Substitutions in a minibinder for ribosomal protein bL21

The starting design was a minibinder of 66 residues directed at the large ribosomal subunit protein bL21 from Candidatus Levybacteria. It laid its first helix across the target's strands, with its N-terminal loop and third helix alongside. The structures and binding effects described here, however plausible, were all computed, and none was measured.

Target sequence, possibly one domain of the protein: MEYAVVKLGGRQYKVSMGSIIEIDRISIKKDEEVILDDVLLWVSDGQVKIGKPILPNIKIKAKVIDHIKGDKIKVAKFKSKVRYRRAMGFRPLFTKLEIKKIEISPSDVKSIKSKKPLAKTK

Starting design: PEPVLRLDTERQQDQFIDIFMMVNEAMERGEPLGPARRAIRRLRASLSREQRRALRAQVAEMLAAQ

The predicted pose of the binder on its target:
Amino acid sequence: MEYAVVKLGGRQYKVSMGSIIEIDRISIKKDEEVILDDVLLWVSDGQVKIGKPILPNIKIKAKVIDHIKGDKIKVAKFKSKVRYRRAMGFRPLFTKLEIKKIEISPSDVKSIKSKKPLAKTK
Amino acid sequence: PEPVLRLDTERQQDQFIDIFMMVNEAMERGEPLGPARRAIRRLRASLSREQRRALRAQVAEMLAAQ
């Protein structure tokens, strides 16, 4: 069984092929592909690999399935004496991603530098 | 050079993944590592001497990454 831990928007997600995860809303449209390249941990055939800080040879392709609102949560405020004493209804915004593919390249890295460092602008 | 951590069962692999996520979460939030240390102790109980050595090295790396 193969597993990865990815970091997205300051949170960690454990994923495998075909997993569906709910992350903080992103601005990618439904049915579009997202590349997850902040891979922190990879487990394959019992071998554990930890990134330092990431594993640059692993890319995960995911598809945006849907954009949803989460369960209502209470937000307590005390700055003002009146309106903020009641529980505020707020639904956090999420995006559902389906893990479509996990690509592993042989130890090559993002060492390719741009040959055109600066566009000539005025 | 660091020893490679190899875990023979999916249970052990899941245990390590949970530990990894717990450590990162606790370090990011400034929370105590007690729960993570207890989980490490449980995982160690099912490991060989070489696996324990590798686990210790990996845990040290996780703690130093911050």
């Amino acid at each position: 069984m193969e597993y990865a831990v990815v970091k997205l928007g300051g949170r960690q997600y454990k994923v495998s092929m075909g997993s569906i995860i709910e992350i903080d809303r992103i601005s990618i449209k439904k049915d579009e592909e997202v590349i997850l390249d902040d891979v922190l941990l990879w487990v394959s055939d019992g071998q554990v690999k930890i990134g330092k800080p990431i594993l640059p040879n692993i890319k995960i392709k995911a598809k945006v399935i849907d954009h949803i609102k989460g369960d209502k949560i209470k937000v307590a405020k005390f700055k003002s004496k009146v309106r903020y004493r009641r529980a505020m209804g707020f639904r956090p915004l999420f995006t559902k991603l389906e893990i479509k593919k996990i690509e592993i390249s042989p130890s090559d890295v993002k060492s390719i530098k741009s040959k055109k460092p600066l566009a000539k602008t005025k | 050079p660091e020893p490679v951590l190899r875990l023979d069962t999916e249970r052990q692999q899941d245990q390590f993944i949970d530990i990894f996520m717990m450590v990162n979460e606790a370090m990011e939030r400034g929370e105590p590592l007690g729960p993570a240390r207890r989980a490490i102790r449980r995982l160690r109980a099912s490991l060989s001497r070489e696996q324990r050595r590798a686990l210790r090295a990996q845990v040290a790396e996780m703690l130093a990454a911050q």

The binder's loop made backbone hydrogen bonds to target G46 and V48. On its first helix, F16, I17, F20 and M21 covered a largely nonpolar surface that included target V5, L40, L41, V43 and I50, while D14 and N24 made polar contacts. Each variant was built on the best design so far, called the template, and compared with it. Substitutions always refer to the binder.

The first variant was R6E+L7Y+Q58R. In the loop, R6 had grazed target D45, G46 and Q47, and L7 had bonded through its backbone to G46 and packed on V48. Q58, in the third helix, had touched target I50. The variant was expected to be a weaker binder and was set aside. R58 gained a hydrogen bond to the target's V48 backbone and E6 met Q47, but Y7 lacked the bond to G46. A loosened loop may have been the cost, though no substitution was tested alone.

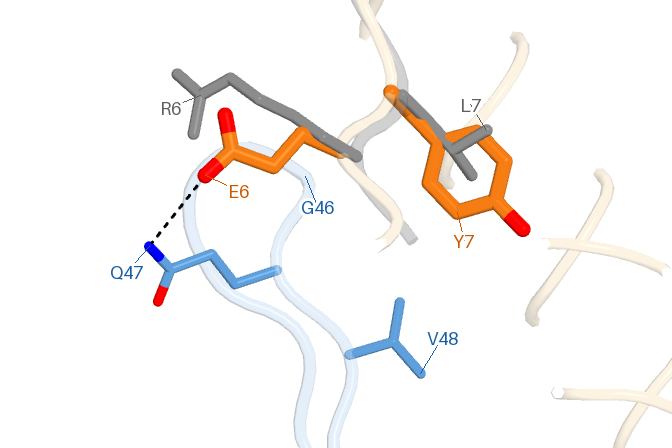
L7Y and R6E near target G46, Q47 and V48, with old side chains gray, new ones orange and target residues blue. Dashes in these pictures mark polar contacts in a single prediction; the text counts only contacts that most of the models share.

I17S replaced a first-helix side chain that had packed on target Y3, K14, L41 and V43. Expected binding was about the same, so the template stayed. Serine gave up L41 and V43 but hydrogen-bonded to Y3 and K14, and binder Q13 gained a backbone bond to Y3. These polar contacts probably offset the lost packing.

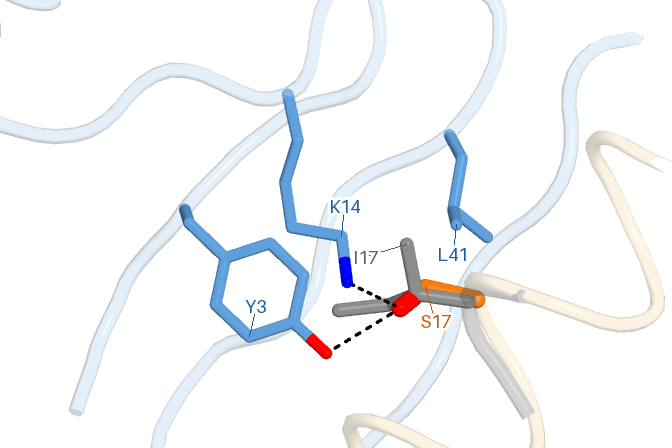
I17S with target Y3, K14 and L41.

In F20T+M21T+E61Q, F20 had covered target V5, L40, L41 and I50. M21 had packed on target V5 and Q12, with a backbone hydrogen bond to the latter, and E61 had only brushed K52. This was expected to be a far weaker binder, and it could not be placed reliably on the target. Two small, polar threonines presumably left much of the nonpolar surface uncovered.

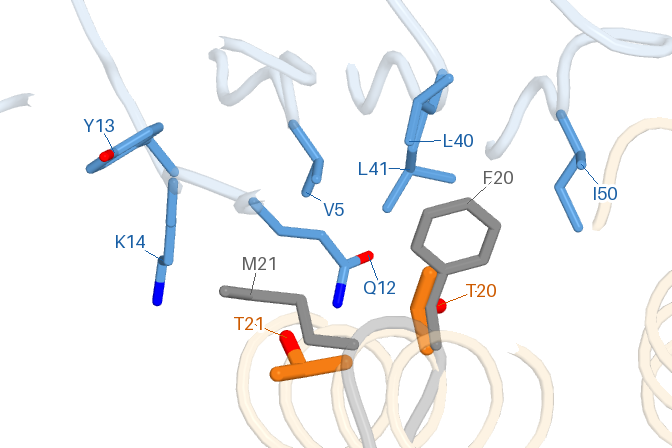
F20T and M21T against target V5, Q12, L40, L41 and I50.

L5E+D14E+I17A altered L5, which had packed on target V48 and shared a backbone hydrogen bond with it; D14, which had formed a salt bridge with target K14; and I17, with its packing around L41 and V43. A weaker binder was expected. E14 kept the salt bridge and reached target Y3, but E5 made no lasting contact and A17 touched only K14. Either loss could have contributed.

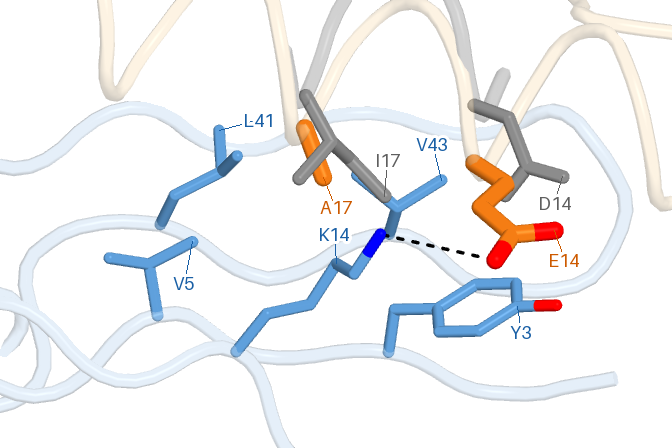
I17A and D14E near target Y3, K14, L41 and V43.

Next came F16H+N24F+E28A, all in the first helix. F16 had rested on target L41, V48 and I50, N24 had hydrogen-bonded to Q12, and E28 had skimmed K7 and G10. The variant was expected to be a much weaker binder, with no dependable binding arrangement. Polar histidine may have suited the hydrophobic patch poorly, and phenylalanine could not replace the asparagine's hydrogen bond, but the effects were inseparable.

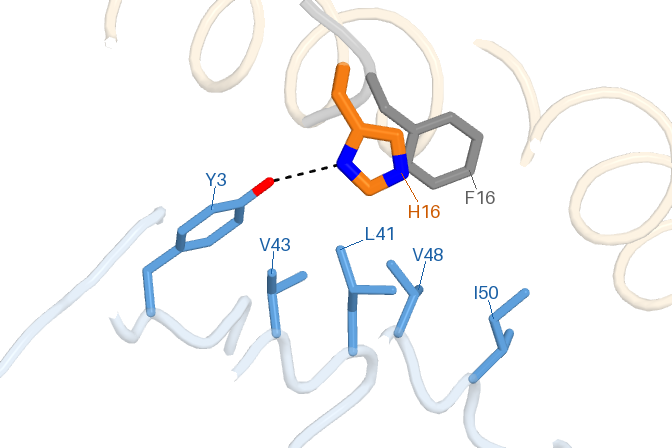
F16H over target L41, V48 and I50.

D14Q exchanged the aspartate paired with target K14 for a longer, neutral amide. This variant was expected to be a stronger binder and became the template. Q14 hydrogen-bonded to both target K14 and Y3 and packed on the tyrosine, while binder E10 also gained a hydrogen bond and packing there. The wider network apparently outweighed the lost charge pair.

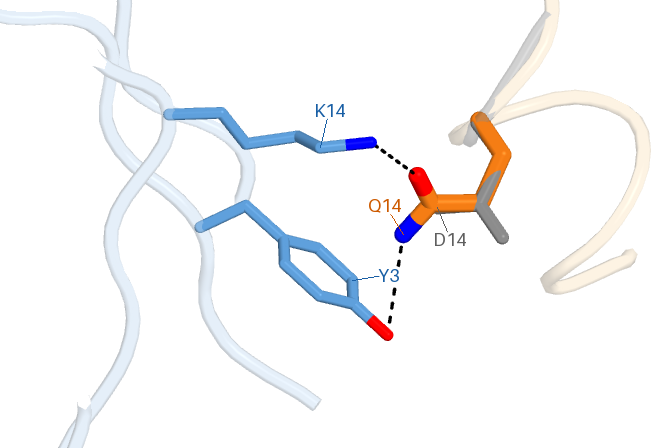
D14Q beside target Y3 and K14.

N24Q lengthened the amide that had hydrogen-bonded to target Q12 and packed against it. The variant was expected to be neither stronger nor weaker as a binder and was not adopted. Q24 kept the packing without the hydrogen bond, suggesting that this bond contributed little.

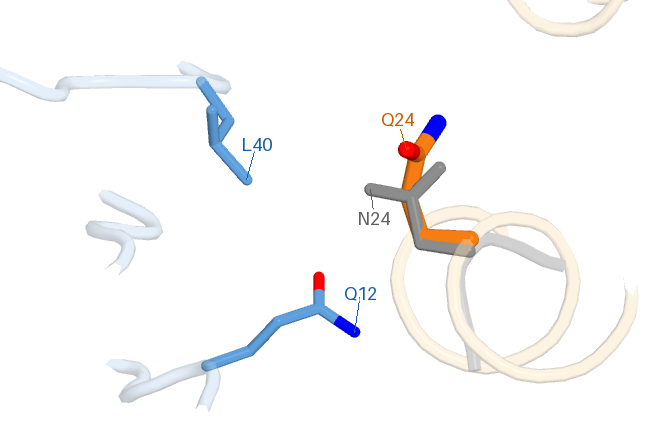
N24Q near target Q12 and L40.

R6Y+Q13H+E25Y placed rings at three positions. In the template, R6 had hydrogen-bonded to the backbone of target D45, Q13 had packed on V43 and G46, and E25 had grazed Q12. The expectation was a far weaker binder, whose position on the target remained uncertain. A rigid histidine may have fitted badly against the target's loop, though no contacts were available to test that idea.

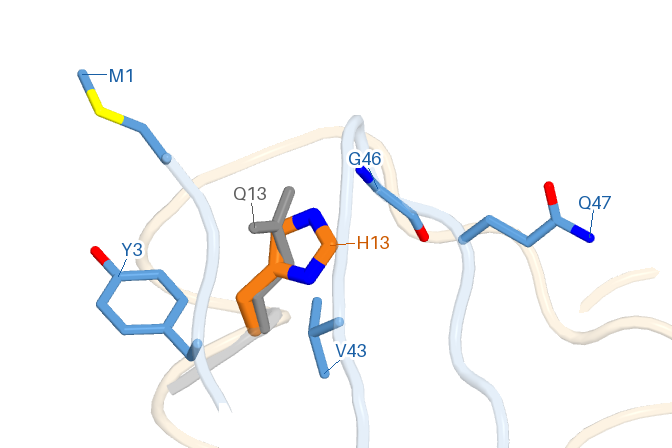
Q13H near target Y3, V43, G46 and Q47.

R6K+L7E+F20W changed the arginine bonded to target D45, the leucine that held G46 and V48, and the phenylalanine over V5, L40, L41 and I50. It was expected to be a much weaker binder, and no trustworthy complex emerged. A charge beside target V48 or an oversized ring at binder position 20 could each have been responsible.

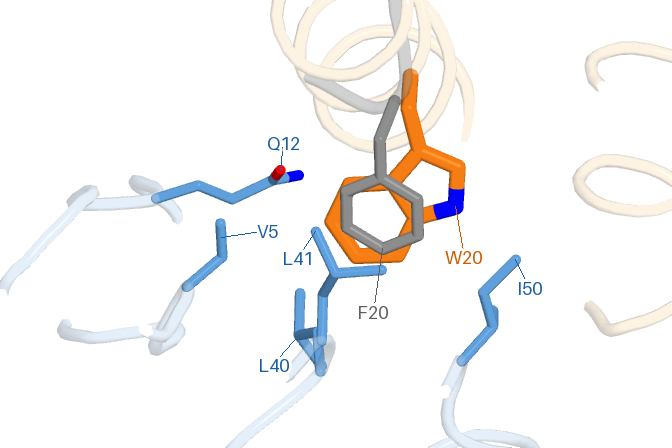
F20W against target V5, L40, L41 and I50.

M21L concerned a methionine that by then packed on target V5, Q12 and K14 and made a backbone hydrogen bond to Q12. The leucine variant was expected to be a weaker binder. It still touched V5 and Q12 but lost K14 and the hydrogen bond, and binder E10 left target M1. Methionine's longer, unbranched chain probably followed this surface more closely.

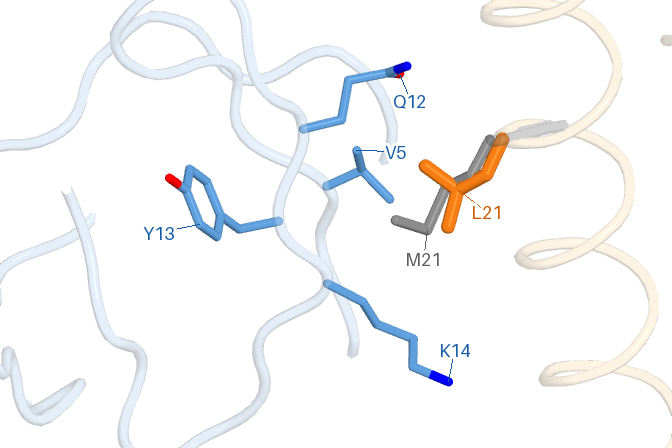
M21L with target V5, Q12, Y13 and K14.

In R6K+D18R+E25D, R6 had bonded to the target's D45 backbone, D18 had formed a salt bridge with K14, and E25 had scarcely met Q12. Little change in binding was expected, and the template was retained. K6 packed on target G46 and Q47, D25 hydrogen-bonded to Q12, and R18 had no stable partner. Gains and losses may have cancelled, or these peripheral contacts may have mattered little.

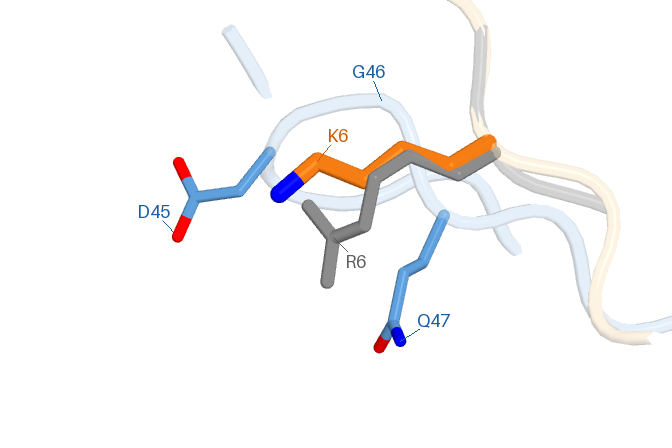
R6K beside target D45, G46 and Q47.

Q58Y put an aromatic ring in the third helix, where glutamine had touched only target I50. A stronger binder was expected, and the variant became the template. Y58 packed on both target V48 and I50 and hydrogen-bonded to the V48 backbone. A ring with a hydroxyl tip plausibly suited nonpolar side chains next to a free backbone group, although these contacts did not show how much the position itself contributed.

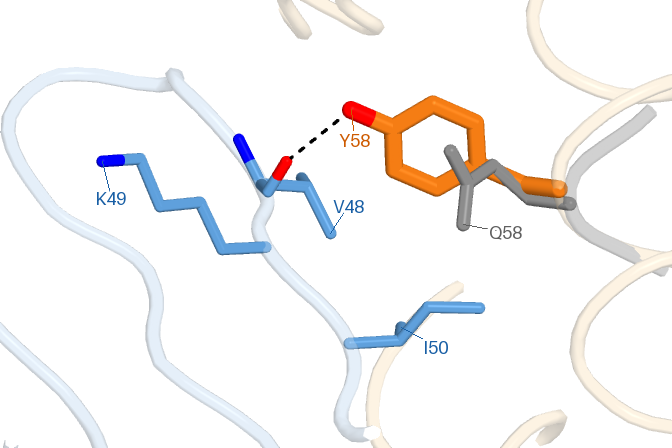
Q58Y with target V48, K49 and I50.

L5K put a charge in place of the loop leucine that had packed on target V48 and paired with its backbone. It was expected to be a far weaker binder. K5 found no persistent contact, binder L7 lost its hold on target G46 and V48, and F20 lost I50. The leucine side chain therefore seemed to seat the whole loop, including its backbone bonds.

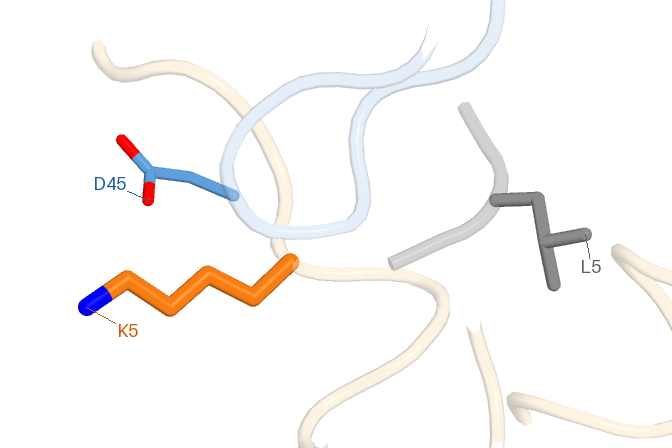
L5K with target D45.

E2D+L5N+E25R combined a change at that same leucine, which had held target V48, with changes at two glutamates that had merely brushed K52 and Q12. Expected binding was far weaker, and the model offered no reliable placement. Loss of the leucine was the likeliest cause, given the lysine result, though it was not isolated here.

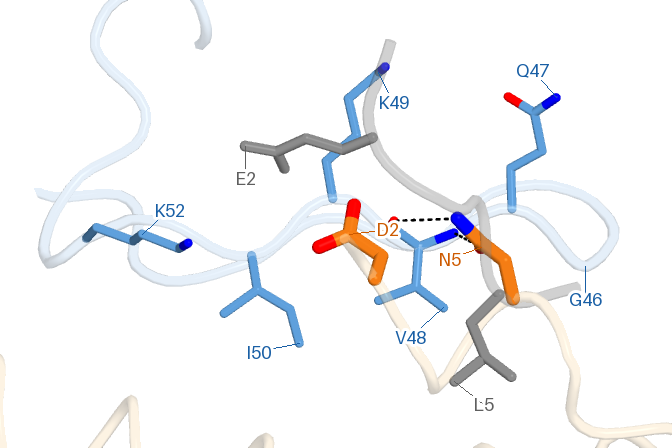
L5N and E2D near target Q47, V48, I50 and K52.

E2P+E25R+E61I replaced those two glutamates, with their glancing contacts to target K52 and Q12, along with E61, which had packed on I50 and formed a salt bridge with K52. The result was expected to be a stronger binder, and all three substitutions entered the template. P2 and R25 remained marginal, I61 packed on target I50 and K52, and binder I17 lost L41. Isoleucine may have suited I50 and the lysine's hydrocarbon stem, but the gain belonged to the set.

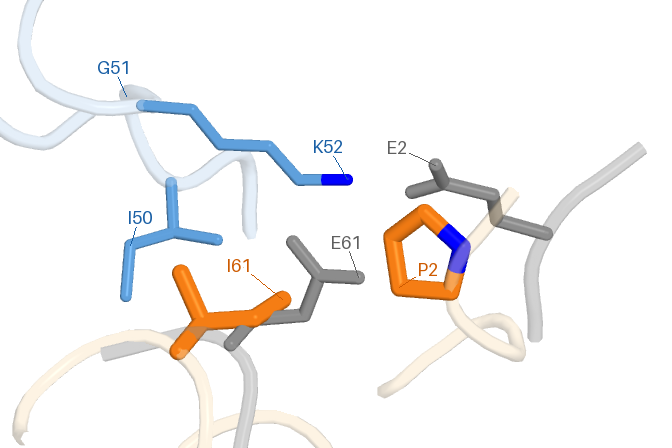
E61I and E2P near target I50, G51 and K52.

Y58A removed the ring that had packed on target V48 and I50 and bonded to the V48 backbone. The variant was expected to be an about equally strong binder, and tyrosine was kept. A58 hardly reached target I50, and binder F20 lost that contact too. The contacts did not explain this tolerance; perhaps I61, now covering I50, had made the tyrosine dispensable.

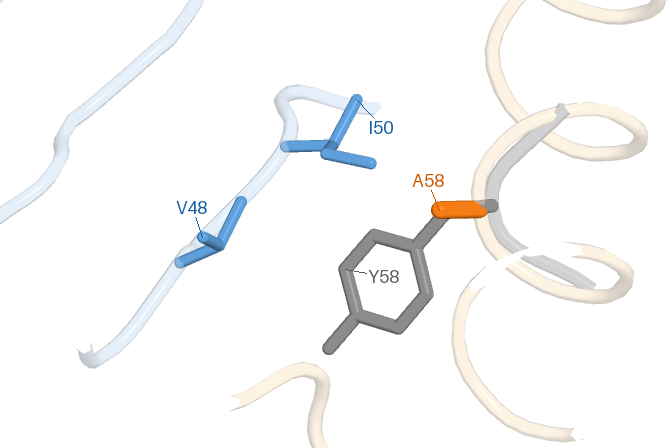
Y58A beside target V48 and I50.

I17L moved the branch point of a side chain that had packed on target Y3, K14 and V43. A far weaker binder was expected. L17 lost V43, and binder E10 and Q14 both lost their hydrogen bonds to target Y3. Since serine had been tolerated on an earlier template, leucine's shape probably disturbed the polar network around Y3, which may have mattered more than the lost packing.

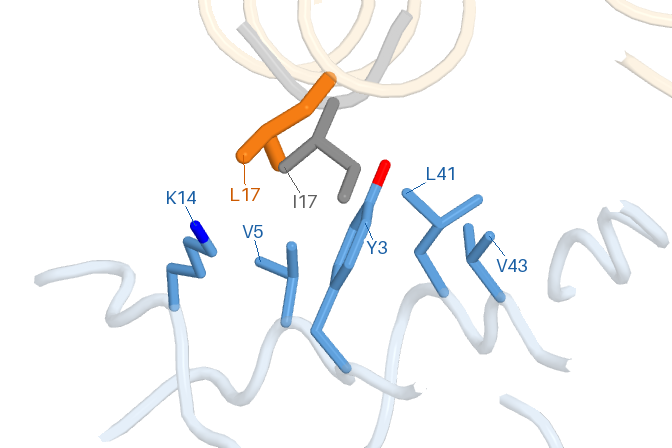
I17L among target Y3, K14, L41 and V43.

F20L substituted a smaller hydrophobic residue for the ring spanning target V5, L40, L41 and I50. This was expected to be a much weaker binder, for which no convincing bound structure was obtained. Hydrophobicity alone seemed insufficient, and the patch probably required phenylalanine's size and flat shape.

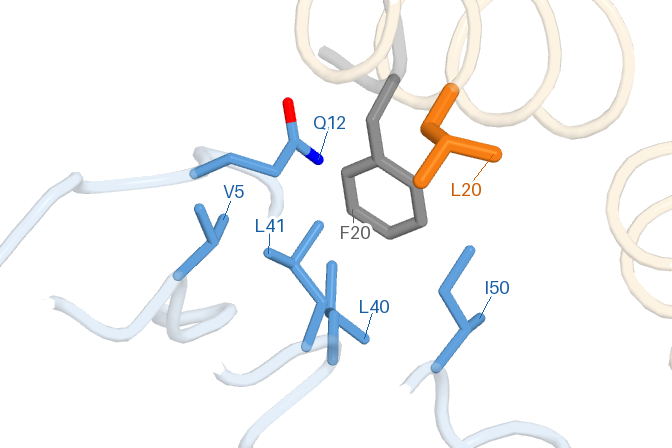
F20L over target V5, L40, L41 and I50.

The best design overall carried E2P+D14Q+E25R+Q58Y+E61I. It was expected to be a far stronger binder than the starting design, and its interface was predicted with confidence.

Final design: PPPVLRLDTERQQQQFIDIFMMVNRAMERGEPLGPARRAIRRLRASLSREQRRALRAYVAIMLAAQ

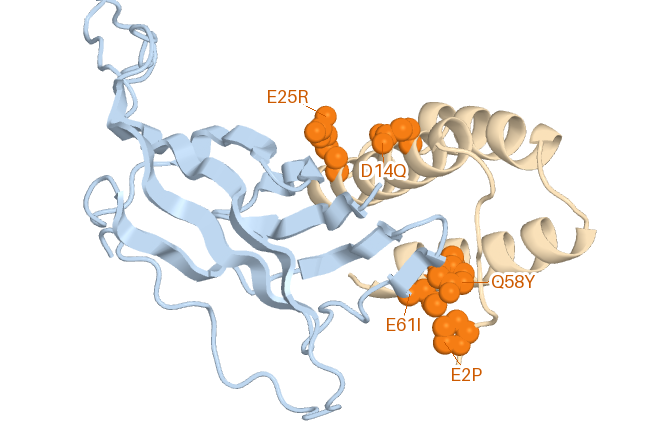
The final complex, with the target pale blue, the binder pale orange and side chains that differ from the start as orange spheres.

The predictions favored a binder that covered the target's nonpolar strands with closely fitting side chains. Binder F20 over target V5, L40, L41 and I50, and binder L5 against target V48, appeared central, since every variant replacing either was expected to be weaker. Methionine was preferred to leucine at binder position 21. Binder L7 and F16 also seemed worth keeping, although they were changed only in combinations.

Around target Y3 and K14, the predictions favored glutamine at binder position 14 and isoleucine at 17, where serine was tolerated before Q14 was introduced. Near target I50, they favored tyrosine at binder position 58, though alanine later did about as well, and isoleucine at 61 as part of a set. The bonds made by binder R6, D18 and N24 appeared negotiable. The choices to avoid were a charged or polar residue at binder position 5, leucine at 17, and departures from phenylalanine at 20.